A tryptophan near the end of the target chain, with a pair of phenylalanines just before it, gives this site a distinctive aromatic patch. The target is a DUF2007 domain-containing protein from Gammaproteobacteria, and its designed partner is a 92-residue minibinder. All structures and binding effects here are computed, and would need experiments to confirm them.

The target sequence is MELVYTHPSHLVVAQARHALERLAIPCVVHNEYAAGAAGELAPIDTWPELWVTRSRDAERARLAIERAQAAIEEADWRCPRCASESPATFEFCWHCGQGRSGG

The binder starts as QPLNSKEWREIAMRSKSGKLYPARIKWYKDDDGTTARAIGILDGITLYAEMDLENPSSIRISVSSEYESEEIESLSYQFQYFLLKLLLKLAQ

Backbone model:
Amino acid sequence: MELVYTHPSHLVVAQARHALERLAIPCVVHNEYAAGAAGELAPIDTWPELWVTRSRDAERARLAIERAQAAIEEADWRCPRCASESPATFEFCWHCGQGRSGG
Amino acid sequence: QPLNSKEWREIAMRSKSGKLYPARIKWYKDDDGTTARAIGILDGITLYAEMDLENPSSIRISVSSEYESEEIESLSYQFQYFLLKLLLKLAQ
């Protein structure tokens, strides 16, 4: 087994796990229950950990996780109508439907 | 304090290449208040996210089919992350 990813947010680790599962890479999460509440950061020594069961998968697992993380790096935009924040790739506000460019 | 959506919200997603894909979102808490759900559709691919409100570590997401391109895959990851964050807002 080899550790390939860890993050204080279990949401981020859950997304990384999903990226590996779509590639059929066998993996397990350790400490997945440490935070107790969604969105809370786990204490530093209890961060959720994503492990591949076979070390030969580690490099392609890390690359897949990097691709998934890169997709979520762009800054959100604030809706001029309702102030909700939407991902950079959304053309319309998720909350009220206001267009970004028509704003 | 996002409210339950009554209808699908059309959001459309634009890739880095500038191409626009049809996309829509729906979210709600179940009637008994135990589960929050968020559903996204991106170019015909359904993304399901759900969470037991009393156990936020139960949060999970699934995707209905294979990605047809790397561009769709990238948009899907951002959409997935947004759906997960939306569930946290429904849980307060």

In the starting model, binder W27, F82 and L86 gather around that tryptophan, target W94. Binder residues 11 to 14 pair their backbone with target T89, E91 and F92, while the binder's helix stretches from the aromatic patch to target helices bearing L11, Q15 and A68. Each round makes one or more swaps in the baseline, meaning the best binder so far.

Round 1 brings in E66D, Y77F and L88M. This variant, modelled in complex with the target, seems to bind about as well as the baseline. Binder D66 forms a salt bridge with target R22, which E66 only grazed. Binder F77 keeps the tyrosine's contacts and adds target R67 and A71, while M88 rests on target L11 and A38 as leucine did. Binder L84, however, loses target L11. New contacts need not add up to a predicted gain, and the baseline stays.

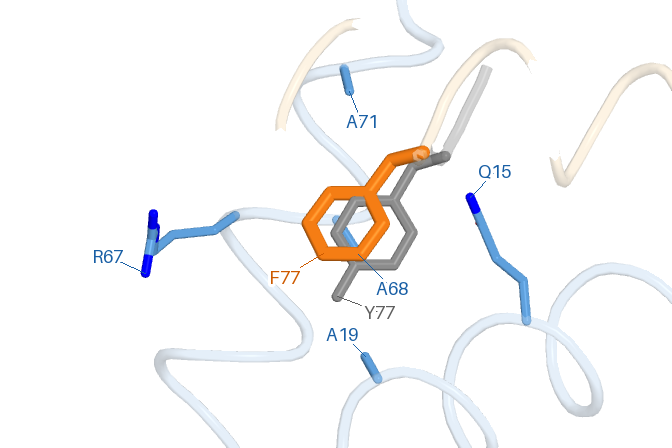
Y77F beside target Q15, A19, R67, A68 and A71, with the old side chain in gray, the new one in orange and target residues in blue. Throughout, dashed lines are the polar contacts of just the one model drawn; the text goes by what most predictions agree on, which may be fewer bonds.

Round 2 pairs A12K with P56L, which together are predicted to enhance affinity greatly over the baseline. Binder K12 retains the backbone hydrogen bond with target E91 and now packs against that residue as well as F92. Binder L56 extends from target A38 to A37 and gains a backbone hydrogen bond to target H10. Proline has no backbone NH and restricts a loop's shape, so removing it may permit that bond. Neither swap can be credited separately, and both are carried forward.

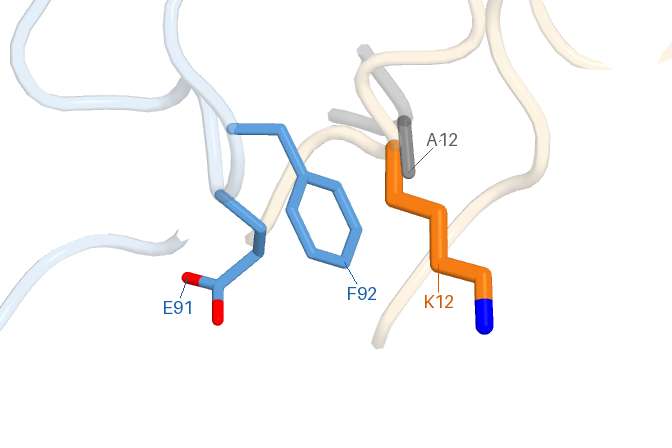
A12K beside target E91 and F92.

Round 3 weighs M13Q against the baseline, and its computed binding is judged better. The binder's methionine, in the first strand, lay against target F90. Glutamine keeps that contact and adds packing and a hydrogen bond to target T89. It has a similar reach but a polar tip, which probably suits a spot where a threonine adjoins an aromatic ring. Q13 joins the baseline.

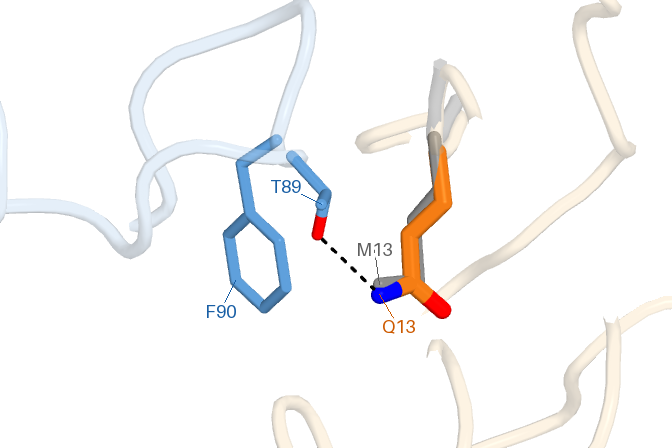
M13Q beside target T89 and F90.

Round 4 tries S74R in the binder's helix, and the predicted effect on binding is strongly unfavorable. Serine only brushed target A71. With arginine, the binder cannot be placed reliably on the target, so there are no trustworthy contacts to explain the drop. The swap is discarded.

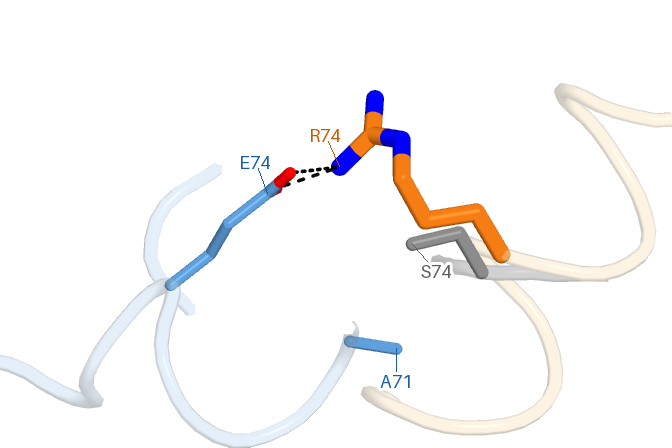
S74R with target A71 and E74.

In round 5, when it comes to S74R with F79N, predicted binding gets much worse. Binder R74 now lies against target A71 and forms a salt bridge with target E74. But binder N79 scarcely reaches target F90, where phenylalanine packed, and binder R9 and S57 lose hydrogen bonds to the target backbone. Giving up an aromatic contact is plausibly costly, though S74R also fared badly alone. Neither swap is kept.

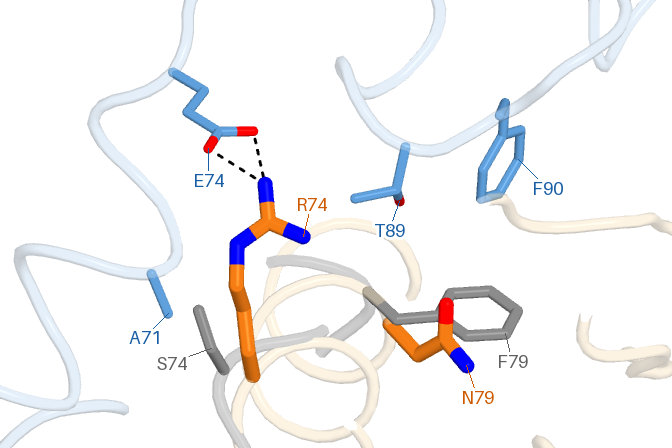
S74R and F79N with target A71, E74, T89 and F90.

Round 6 makes Y77L, and the modelled variant is seemingly a weaker binder. This helix position keeps its backbone hydrogen bond to target Q15, but the side chain no longer packs against Q15 or A19, touching target A68 and A71 instead. Tyrosine and phenylalanine both reached from A19 to A68, which suggests that a ring spans these target helices better than leucine does. Y77 stays.

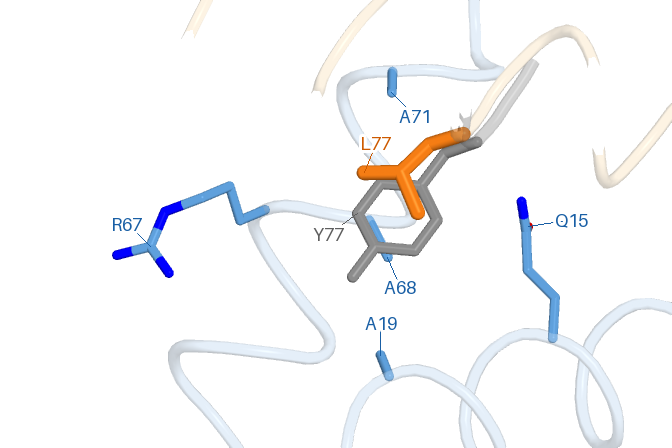
Y77L among target Q15, A19, R67, A68 and A71.

Round 7 combines S74L and Q78H, which are predicted to reduce affinity sharply. In the baseline, binder Q78 sits against target P87 and T89 and hydrogen-bonds to T89 and the backbone of A71. The variant has no dependable docked arrangement. A more rigid histidine may be unable to reproduce glutamine's bonds, but the leucine could also be responsible. The baseline stands.

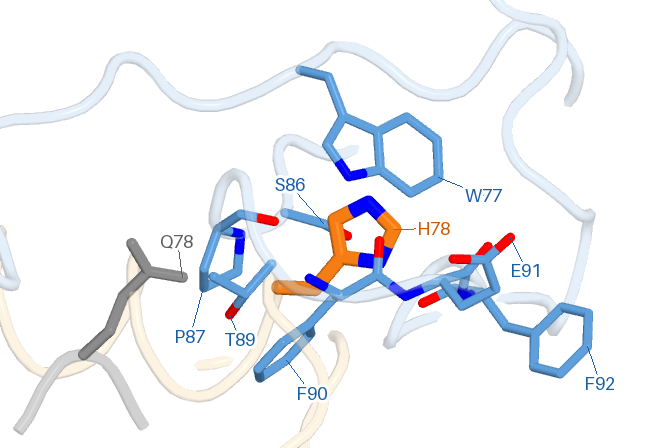
Q78H, with the variant laid onto the earlier design's pose, near target P87, T89, F90 and E91.

Round 8 sets L20F, N55M and L56I against the baseline, and computed binding is judged far worse. Binder F20 still meets target E91, but the loop comes loose: M55 gives up target Y33, and I56 loses the hydrogen bond to target H10 and hardly reaches A38. Binder S57 loses its bond to target E32, and the whole binder shifts. Isoleucine's branch next to the backbone may fit this loop poorly, although no swap is isolated. All three are dropped.

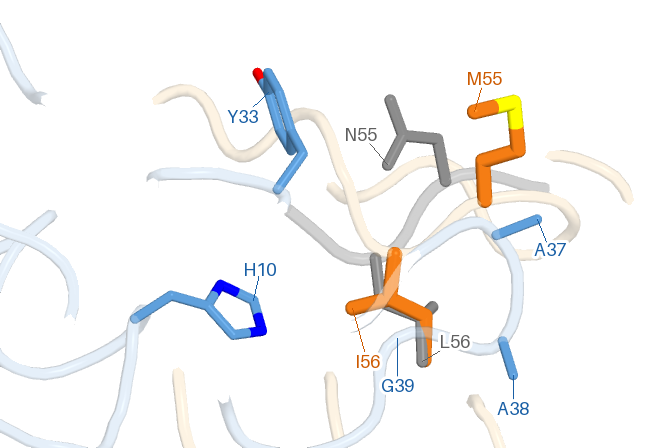
L56I and N55M with target H10, Y33, A37, A38 and G39.

Round 9 introduces L88E, whose predicted effect on binding is highly unfavorable. Binder L88, late in the helix, rested on target L11. The variant's placement is too uncertain to read, but a likely explanation is that a charged carboxylate pays heavily for leaving water to sit against a hydrophobic side chain. L88 remains.

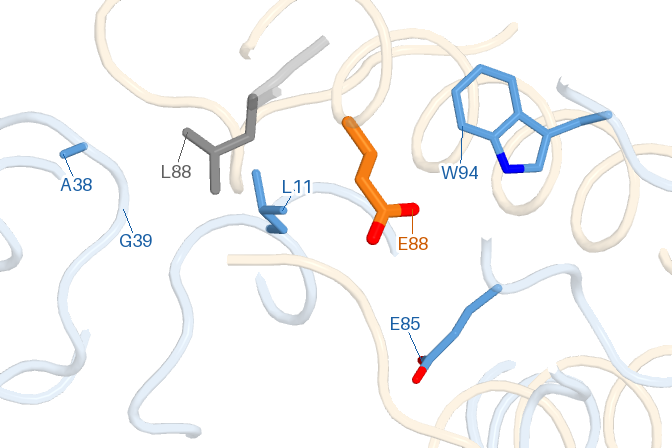
L88E, with the variant laid onto the earlier design's pose, near target L11, A38, G39, E85 and W94.

In round 10, with K12W, S57W and L88Y, expected binding gets far worse. In the baseline, binder K12 touches target F92, S57 nestles against target E32 and Y33, and L88 meets target L11. Bulky rings may crowd these places, but no convincing complex emerges to show which, if any, is at fault. None is retained.

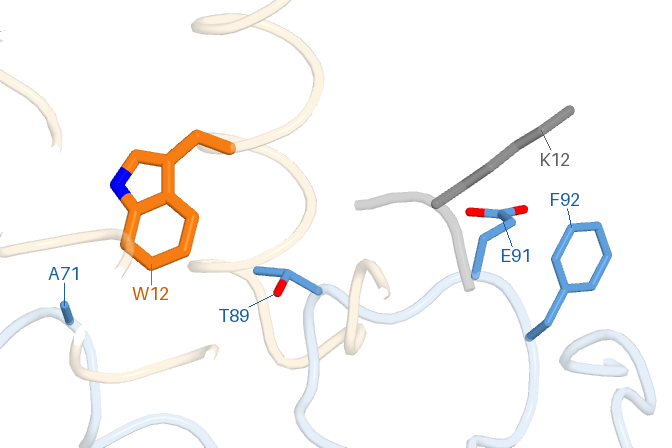
K12W, with the variant laid onto the earlier design's pose, near target A71, T89, E91 and F92.

Round 11 makes L86I in the helix. Modelled with the target, the variant appears to bind more weakly. Both side chains contact target W94, and the visible losses lie elsewhere, in the hydrogen bonds from binder L56 and S57 to target H10 and E32. The altered branching may nudge how the binder sits, though the local contacts do not explain the result. L86 stays.

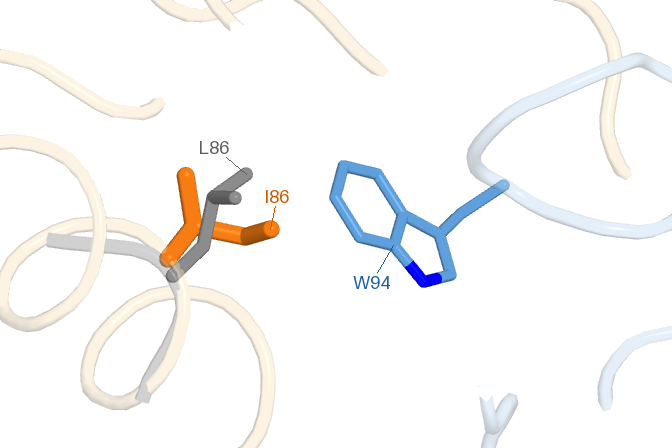
L86I beside target W94.

Round 12 groups I11M, R14T and Q78Y, which are predicted to reduce affinity greatly. Binder M11 reaches target W94 but loses the backbone pairing with E91 and F92. Binder T14 offers target E91 a hydrogen bond in place of arginine's salt bridge. Binder Y78 bonds to target E74, abandoning glutamine's bonds to A71 and T89. Together they seem to loosen the polar network along target residues 89 to 92, and all are set aside.

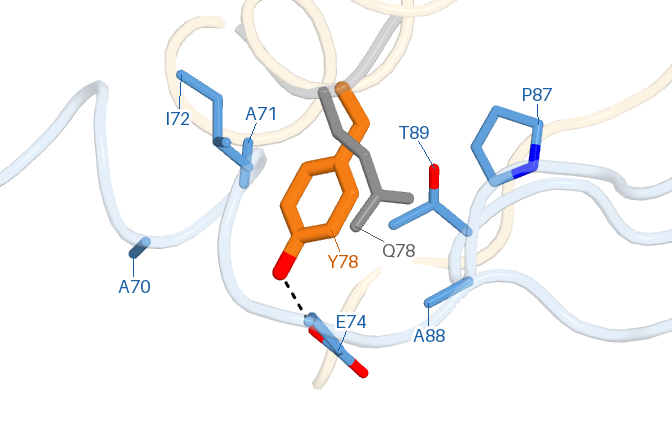
Q78Y among target A71, E74, P87 and T89.

Round 13 compares S57Q with the baseline, and its predicted binding is judged much worse. The binder's serine hydrogen-bonded to the backbone of target E32 and lay against E32 and Y33, whereas glutamine makes no lasting contact with the target. Both residues are polar, so size is the likelier issue: a short side chain may let this loop approach closely. S57 is kept.

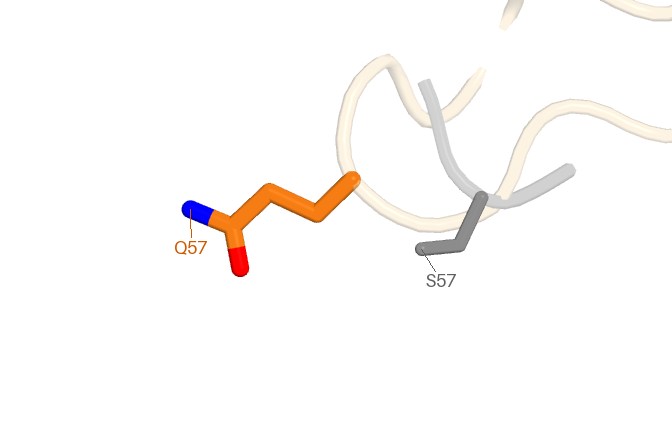
S57Q, with the old binder laid onto the new pose and no target residue near enough to draw.

Round 14 applies P2N, V63T and L84P, with a computed effect that is strongly unfavorable for binding. Binder position 2 has no stable target contact before or after. Binder T63 only skims target H18 and R22, where valine packed against R22, and P84 nearly loses target L11. Proline tends to disrupt helices, making L84P a natural suspect, though it is not tested alone. The baseline is unchanged.

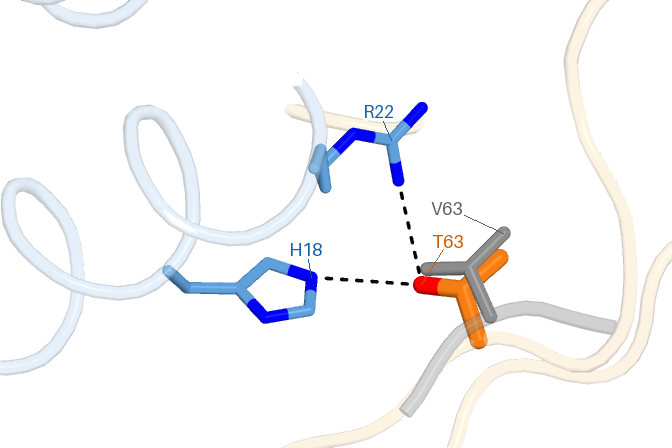
V63T beside target H18 and R22.

In round 15, when it comes to I11W and Y67L, predicted binding gets much worse. Binder L67 contacts target R22 as tyrosine did. Binder W11 still touches target F90 but loses the backbone bonds to E91 and F92, and neighboring K12 slips off target F92. Methionine at position 11 lost the same bonds, hinting that isoleucine helps hold this backbone in a shape fit for pairing. Both swaps are dropped.

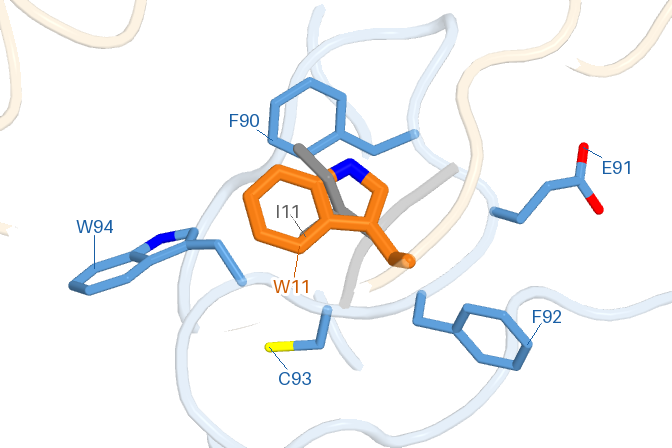
I11W with target F90, E91, F92, C93 and W94.

Round 16 combines P2L, I61L and S74R, and the modelled variant is seemingly a stronger binder. Binder L2 reaches target W94, which proline did not engage. Binder L61 stays against target H18, now joined by binder V63, while binder Q80 gains hydrogen bonds to target Q15 and H18. Binder R74 rests on target A71. Since S74R fared badly alone, the other swaps probably supply the gain or make arginine tolerable. All three are kept.

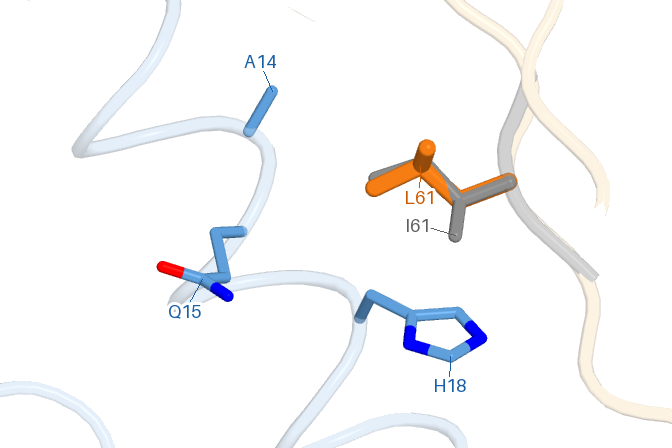
I61L beside target A14, Q15 and H18.

This design is the best overall, carrying P2L, A12K, M13Q, P56L, I61L and S74R. It is predicted to bind far better than the start, and its interface is modelled with confidence.

Its sequence is QLLNSKEWREIKQRSKSGKLYPARIKWYKDDDGTTARAIGILDGITLYAEMDLENLSSIRLSVSSEYESEEIERLSYQFQYFLLKLLLKLAQ

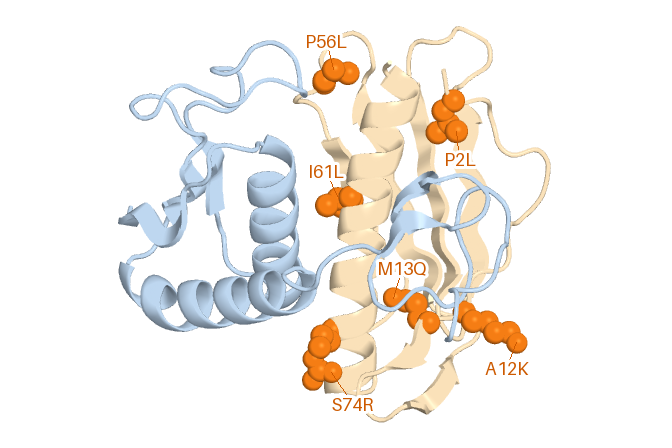
The whole final complex, with the target in pale blue, the binder in pale orange and side chains that differ from the start as orange spheres.

The predictions favor a binder that covers target F90 and W94 with hydrophobic side chains, here L2, I11, W27, F79, F82 and L86. Alongside that patch, they favor backbone pairing with target T89, E91 and F92, supported by glutamines at binder positions 13 and 78 that bond to T89, and an arginine at 14 that pairs with E91. On the target's helices, they favor a ring at binder position 77, nonpolar side chains at 61 and 63 against target H18, and others at 84 and 88 against target L11. The binder loop facing target H10, E32 and Y33 does best with leucine at 56 and a small serine at 57.

Single swaps argue against a negative charge at binder position 88, a longer side chain at 57, leucine at 77, isoleucine at 86, and arginine at 74 on its own. Combined swaps warn, less certainly, against replacing binder I11, Q78 or F79, or putting proline in the helix. Across the site, the predictions favor adding contacts in ways that leave the existing backbone hydrogen bonds in place.